The nanobody in this example covers a largely basic face of a CRM domain-containing protein from Sulfodiicoccus acidiphilus. Lysine and arginine side chains project from its strands beside a small hydrophobic patch, with loops and a helix along the border. All structures and changes in binding described here come from computation, not experiment.

The target sequence is: MSVGKRGLTEGSLNEISKRLKREGILKVRMRVAVEDRERFAVDASRRLGAKLLEVRGNTFIVVRDEASTGRGKGSS

The starting nanobody, our first working design, is: QVQLQESGGGLVQAGGSLRLSCAVSGITVRTRELYWYRQAPGKQRELVAIILRNGPPFYADSAKGRFTISRDNTKNTVYLQMDNLKPEDTAVYYCNADDGGDDYWGQGTQVTVSS

Predicted structure:
Amino acid sequence: MSVGKRGLTEGSLNEISKRLKREGILKVRMRVAVEDRERFAVDASRRLGAKLLEVRGNTFIVVRDEASTGRGKGSS
Amino acid sequence: QVQLQESGGGLVQAGGSLRLSCAVSGITVRTRELYWYRQAPGKQRELVAIILRNGPPFYADSAKGRFTISRDNTKNTVYLQMDNLKPEDTAVYYCNADDGGDDYWGQGTQVTVSS
Repeated sequence: MSVGKRGLTEGSLNEISKRLKREGILKVRMRVAVEDRERFAVDASRRLGAKLLEVRGNTFIVVRDEASTGRGKGSS
Repeated sequence: QVQLQESGGGLVQAGGSLRLSCAVSGITVRTRELYWYRQAPGKQRELVAIILRNGPPFYADSAKGRFTISRDNTKNTVYLQMDNLKPEDTAVYYCNADDGGDDYWGQGTQVTVSS
């Protein structure tokens, strides 16, 4: 899965969030040159409500946080 | 330079099993992050499984509990064991090596699950 060349817009974050909820895991490619890719990926993961699994070069991997899906509330 | 070659696809009945192989040359699988993707006709390509350099594997929801990604460092090969196959698993399966800059793909192997 790749983010468009405009980077992390509200529209692209919404699309990624929907897909992540459906599929559970995504690899996102950053098309924007950023000074600190790890900080960018951490910030994006927080905005998505997802767990950040790894940052590598121009990509990062996010996993659906079970708490963000409402399944962590009192579920075993 | 870097080549990924998938094999092991084919026709299988629902409930059956297949083992896909991805033979890798030009890079070592021991130190790499490797991925299995699949794409059914008319659908977006989707990530199925990840094997990290130094961590556990991770799976998409559609694969959890049925598929297992593994590697054999002596053969420089990555596997996807697929059990309890369903018709909706029908797709071309791709091996991918992506270091965040260079993005390498195999040619794909067809998996067809009949009911």

Residues are numbered sequentially along each chain, without an antibody numbering scheme. Substitutions are always in the nanobody, and each variant is compared with the current working design.

We begin in CDR3 with Gly100Met and Asp103Gln. The backbone of Gly100 hydrogen-bonds to target Arg29 and Asn58, while Asp103 forms a salt bridge with that arginine. Predicted binding is greatly reduced, and no reliable complex emerges. Methionine may crowd the close backbone approach, and glutamine gives up a complementary charge.

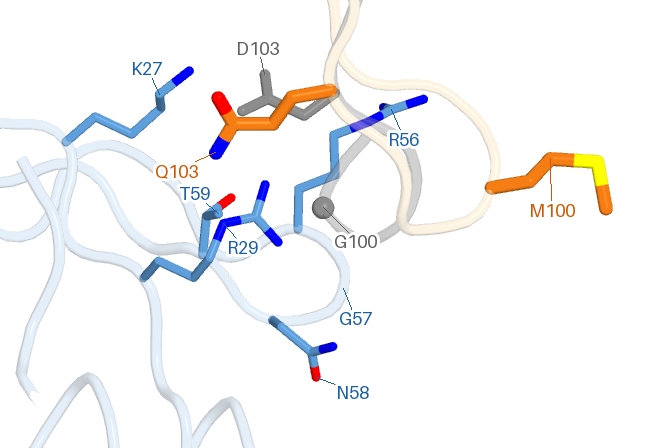
Gly100Met and Asp103Gln are laid onto the earlier design's pose near target Arg29 and Asn58, with old side chains gray, new ones orange and target residues blue. In every panel, a dashed line is a polar contact in that particular model; some don't hold up in repeat predictions, and the text doesn't count them.

Ile50Tyr changes a CDR2 residue resting against target Ile25 and Ile61, and Gly101Ser changes one that grazes target Arg29. This variant is expected to be a much weaker binder, with no dependable placement. Tyrosine may be too bulky for the hydrophobic patch, although serine could also contribute.

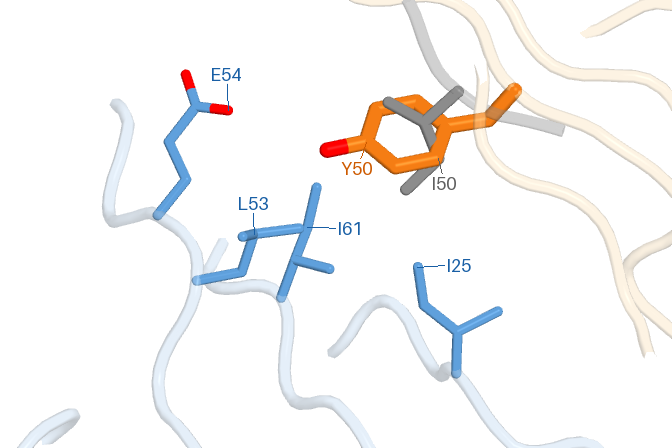
Ile50Tyr is shown with target Ile25, Leu53, Glu54 and Ile61.

Glu33, in CDR1, lies against target Arg56 but near the like charge of target Glu54. Combining Glu33Gln with Gly101Tyr leaves predicted binding essentially unchanged. Gln33 hydrogen-bonds to Glu54 and Tyr101 meets target Gly57, yet these contacts bring no net advantage, and the pair is not kept.

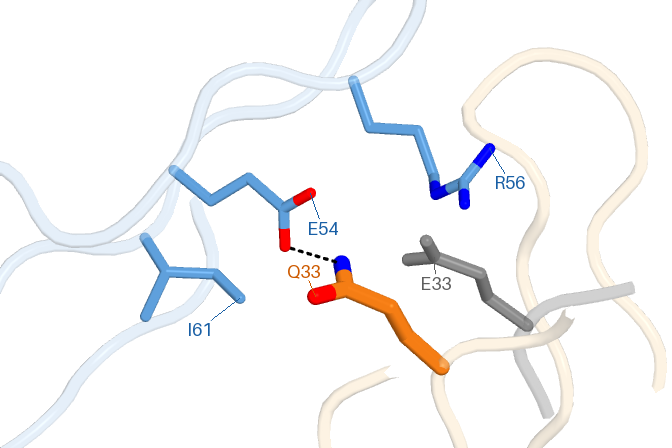
Glu33Gln is shown with target Glu54, Arg56 and Ile61.

Arg32Lys alters a positive residue near target Arg56, while Asp98Asn alters the CDR3 partner in salt bridges with target Lys27 and Arg29. Predicted binding falls sharply, and the complex becomes uncertain. Lysine preserves charge whereas asparagine removes it, making the loss of Asp98 the likelier cause.

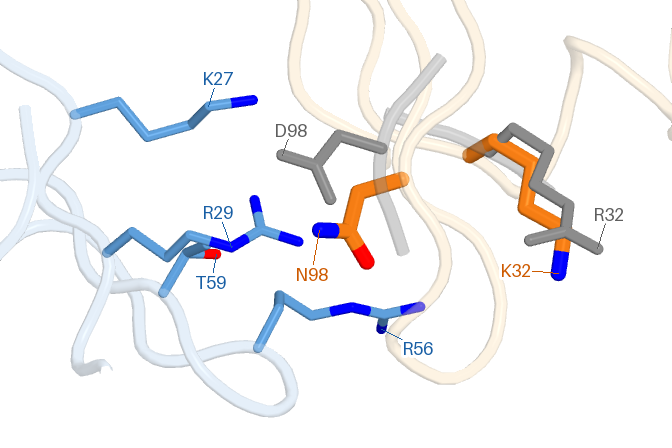
Asp98Asn and Arg32Lys are shown with target Lys27, Arg29, Arg56 and Thr59.

Next, Gly101Tyr, at the fringe of target Arg29, is paired with Pro56Asp, at a CDR2 position without lasting target contact. Predicted binding is improved, and this becomes the working design. Tyr101 lies against target Gly57 and Asn58, while Asp56 stays clear of the target and the nanobody's Phe58 loses touch with target Ile25. The ring adds contact surface, but it brought no gain alongside Glu33Gln, so the added negative charge may matter too.

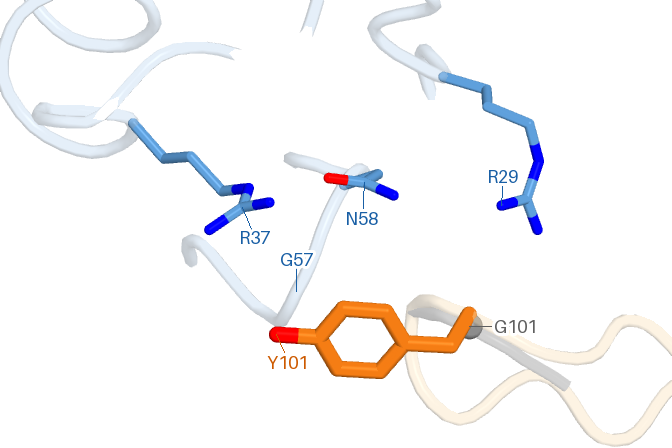
Gly101Tyr is shown with target Arg29, Arg37, Gly57 and Asn58.

Arg53Asp reverses a CDR2 charge that presses against the likewise positive target Arg56. It comes with Gly100Ser, at the backbone contact with target Arg29 and Asn58. The result is expected to be a far weaker binder and has no trustworthy pose. Since the reversal looks electrostatically favorable, suspicion falls on position 100, where even a small side chain may not fit.

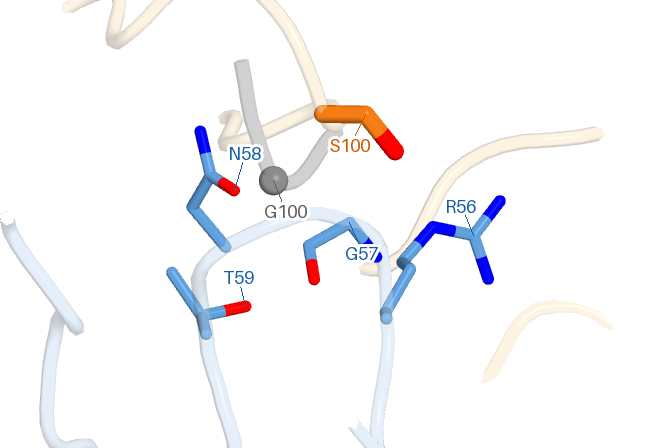
Gly100Ser is laid onto the earlier design's pose beside target Arg56, Gly57, Asn58 and Thr59.

Arg53Gln neutralizes the same charge beside target Arg56, and Tyr101Asp replaces the ring lying on target Gly57 and Asn58. Predicted binding is about the same, so the working design stands. Gln53 only brushes Arg56, and Asp101 hydrogen-bonds to Asn58. Reduced repulsion and the new bond may offset the lost packing.

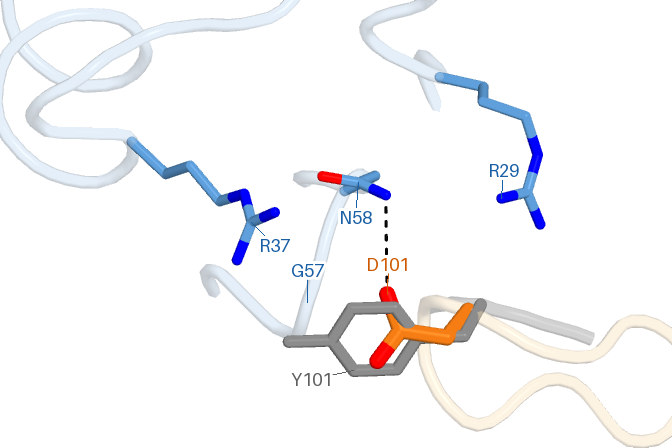
Tyr101Asp is shown with target Arg29, Arg37, Gly57 and Asn58.

In the working design, Glu33 now forms a salt bridge with target Arg56. Glu33Leu is tested with Tyr101Gly, which removes the ring from target Gly57 and Asn58. Predicted binding is much reduced, with no convincing arrangement of the chains. Glycine served at position 101 originally, so leucine may be a poor fit between target Glu54 and Arg56.

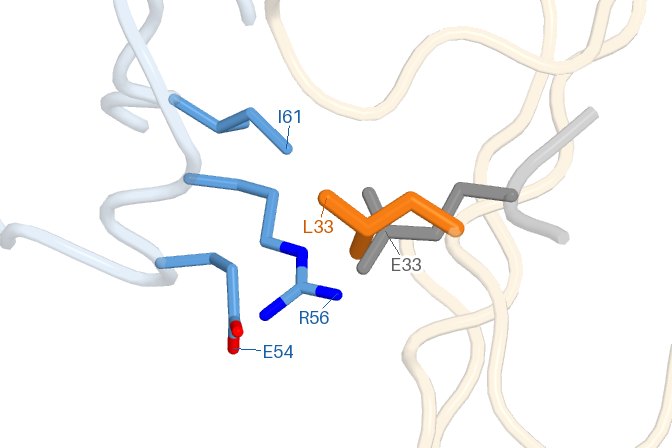
Glu33Leu is shown with target Glu54, Arg56 and Ile61.

Phe58Tyr adds a hydroxyl to a ring touching target Leu53, and Asp98Tyr replaces the acid bridging target Lys27 and Arg29. A much weaker binder is expected, and its position cannot be modelled reliably. Tyrosine at position 98 removes charge and adds bulk, probably the more disruptive change.

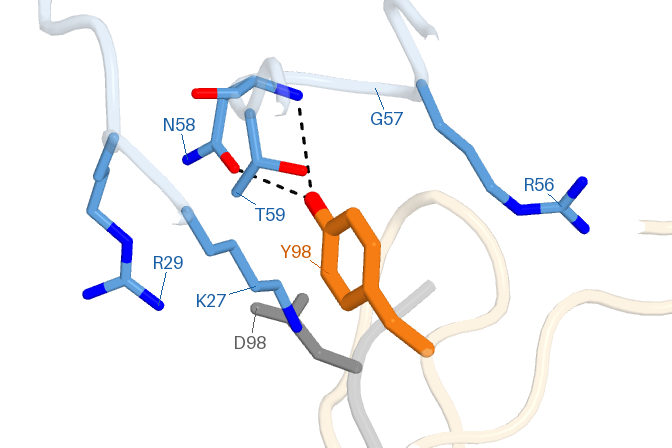
Asp98Tyr is shown with target Lys27, Arg29 and the stretch from Arg56 to Thr59.

Asp98Thr puts a small polar residue at those same salt bridges, while Tyr101Asn changes the contact with target Gly57 and Asn58. Again predicted binding drops steeply, leaving no credible complex. Three different neutral replacements for Asp98 now share this outcome, suggesting that its charge matters, although none is tested alone.

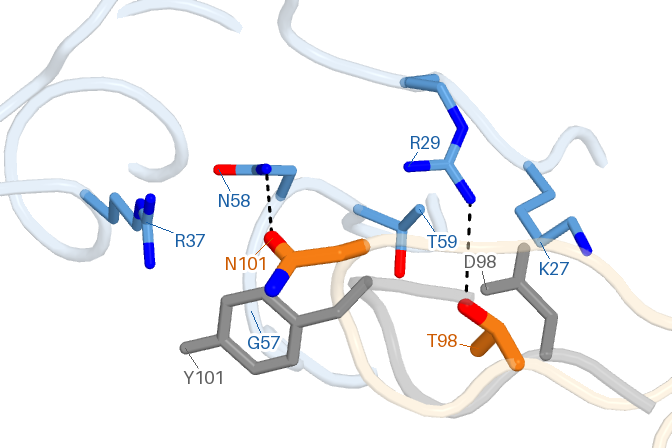
Asp98Thr and Tyr101Asn are shown with target Lys27, Arg29, Arg37 and Asn58.

Glu33Ala trims the side chain paired with target Arg56, and Ile50Met changes the one against target Ile25 and Ile61. Predicted binding is greatly reduced, and no pose is well supported. Alanine offers little contact surface, and flexible methionine may fit the patch less snugly than branched isoleucine. Either could be responsible.

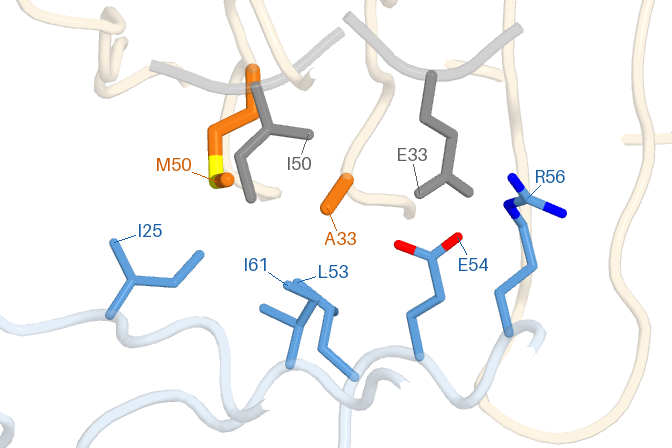
Ile50Met and Glu33Ala are shown with target Ile25, Glu54, Arg56 and Ile61.

Thr31Asn, at a CDR1 position with no persistent contact, accompanies Arg53Glu, opposite target Arg56. This variant is expected to be a stronger binder, and both substitutions are carried forward. Asn31 remains away from the target and Glu53 just reaches Arg56, which gains a backbone hydrogen bond with the nanobody's Asp98. Turning repulsion into attraction is a plausible explanation, and would fit the earlier Arg53Asp result if Gly100Ser caused that loss.

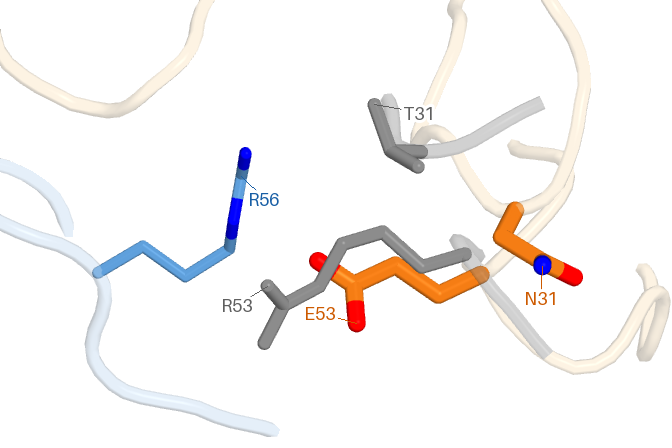
Arg53Glu and Thr31Asn are shown with target Arg56.

Tyr59Phe affects a marginal contact with target Ile25, while Asn96Arg replaces a hydrogen-bond partner of target Lys27. Predicted binding is far lower, and the binding mode is unresolved. A long, positive side chain beside that lysine probably brings both crowding and repulsion.

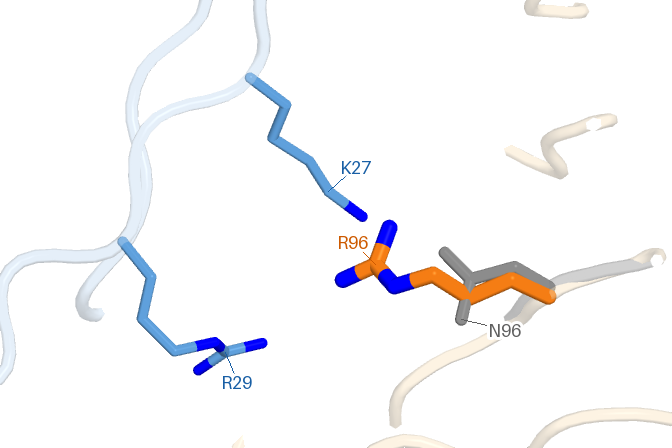
Asn96Arg is laid onto the earlier design's pose near target Lys27 and Arg29.

Leu52His changes a residue skimming target Glu54, and Asp103Glu lengthens the acid paired with target Arg29. Predicted binding improves, giving a new working design. His52 lightly touches target Glu54 and Arg56, Glu103 keeps the salt bridge, and Asp98 loses its backbone bond to Arg56. Extra reach may suit the salt bridge, but the contacts do not clearly explain the gain.

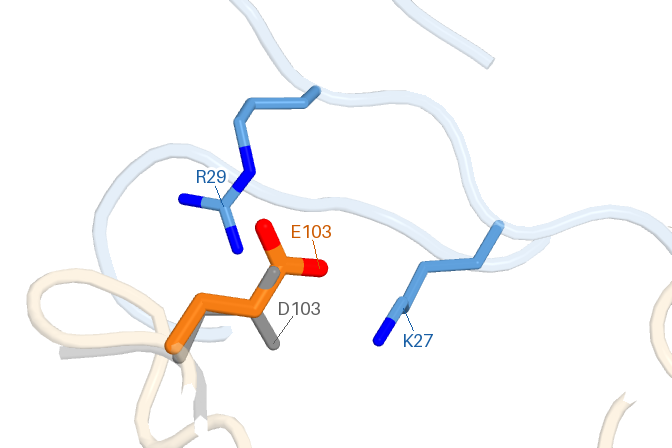
Asp103Glu is shown with target Lys27 and Arg29.

Phe58Ile and Tyr101Lys replace rings touching target Leu53 and Gly57, respectively. The variant is expected to be a weaker binder and is set aside. Ile58 still meets Leu53, but Lys101 loses the Gly57 contact and grazes target Arg29, where its positive charge is probably unwelcome.

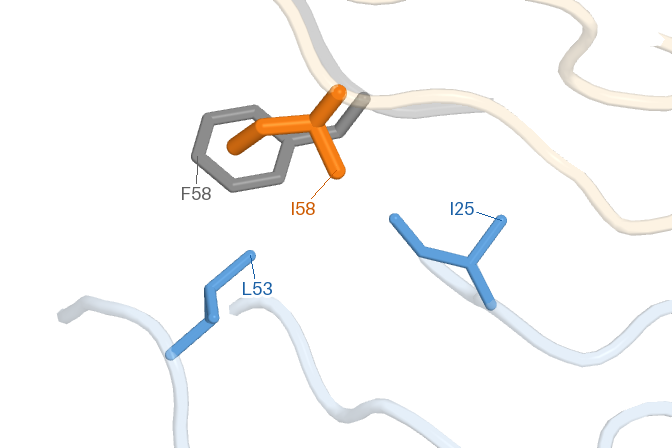
Phe58Ile is shown with target Ile25 and Leu53.

Glu33Pro replaces the acid between target Glu54 and Arg56, and Phe58Gln replaces the ring against target Leu53. Predicted binding is improved, and both are retained. Pro33 and Gln58 maintain contact with Arg56 and Leu53, respectively. The nanobody's Glu103 gains a salt bridge to target Lys27, while its Tyr37 loses a hydrogen bond to that lysine. Proline gives up a salt bridge but removes repulsion from Glu54. Since variants with glutamine, leucine or alanine here showed no gain, stiffening of CDR1 or the change at position 58 may be what helps.

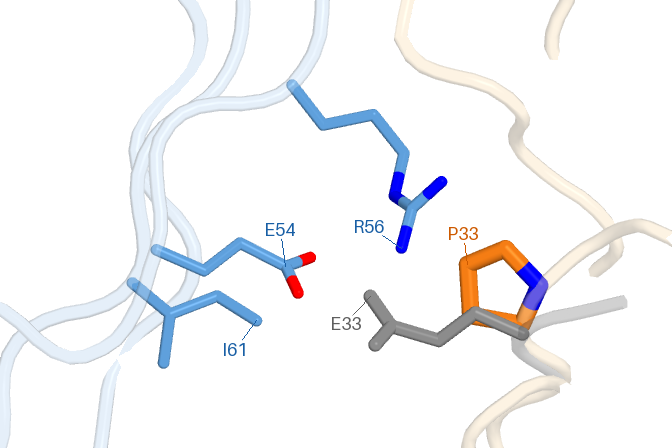
Glu33Pro is shown with target Glu54, Arg56 and Ile61.

This working design is the best overall, with a confidently modelled interface and predicted binding far above that of the starting nanobody. It carries Thr31Asn, Glu33Pro, Leu52His, Arg53Glu, Pro56Asp, Phe58Gln, Gly101Tyr and Asp103Glu.

Its sequence is: QVQLQESGGGLVQAGGSLRLSCAVSGITVRNRPLYWYRQAPGKQRELVAIIHENGDPQYADSAKGRFTISRDNTKNTVYLQMDNLKPEDTAVYYCNADDGYDEYWGQGTQVTVSS

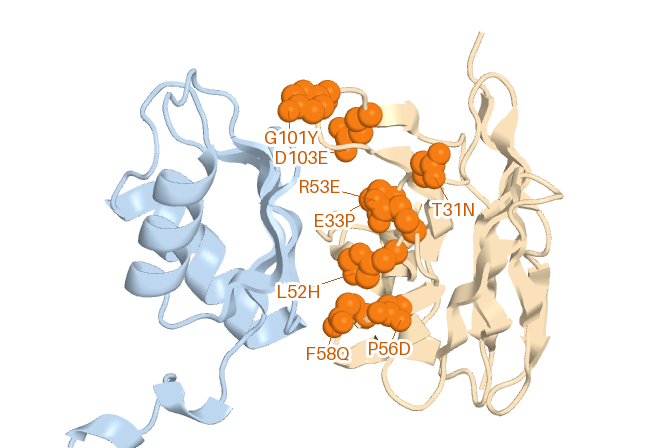
The whole final complex has the target in pale blue, the nanobody in pale orange and the side chains that differ from the start as orange spheres.

For this target, the predictions favor acidic side chains facing the basic strands. The nanobody's Asp98 and Glu103 pair with target Lys27 and Arg29, and its Glu53 forms a salt bridge with target Arg56 in the final model. Neutral Asn96 hydrogen-bonds to Lys27, while Gly100 allows a close backbone approach to target Asn58. Isoleucine suits position 50 against target Ile61, and proline suits position 33 against Arg56. Positions 58 and 101 appear more tolerant, with glutamine and tyrosine in the best design. Unaltered framework residues complete the interface: Gln44 and Arg45 meet target Arg19, Leu47 covers target Ile25 and Leu26, and Asp61 engages target Glu23 and Arg64.

The predictions argue against neutralizing positions 98 or 103, adding a side chain at 100, replacing Ile50, or placing positive charge at 53, 96 or 101. Because every substitution was tested with a partner, these preferences remain inferences from paired changes.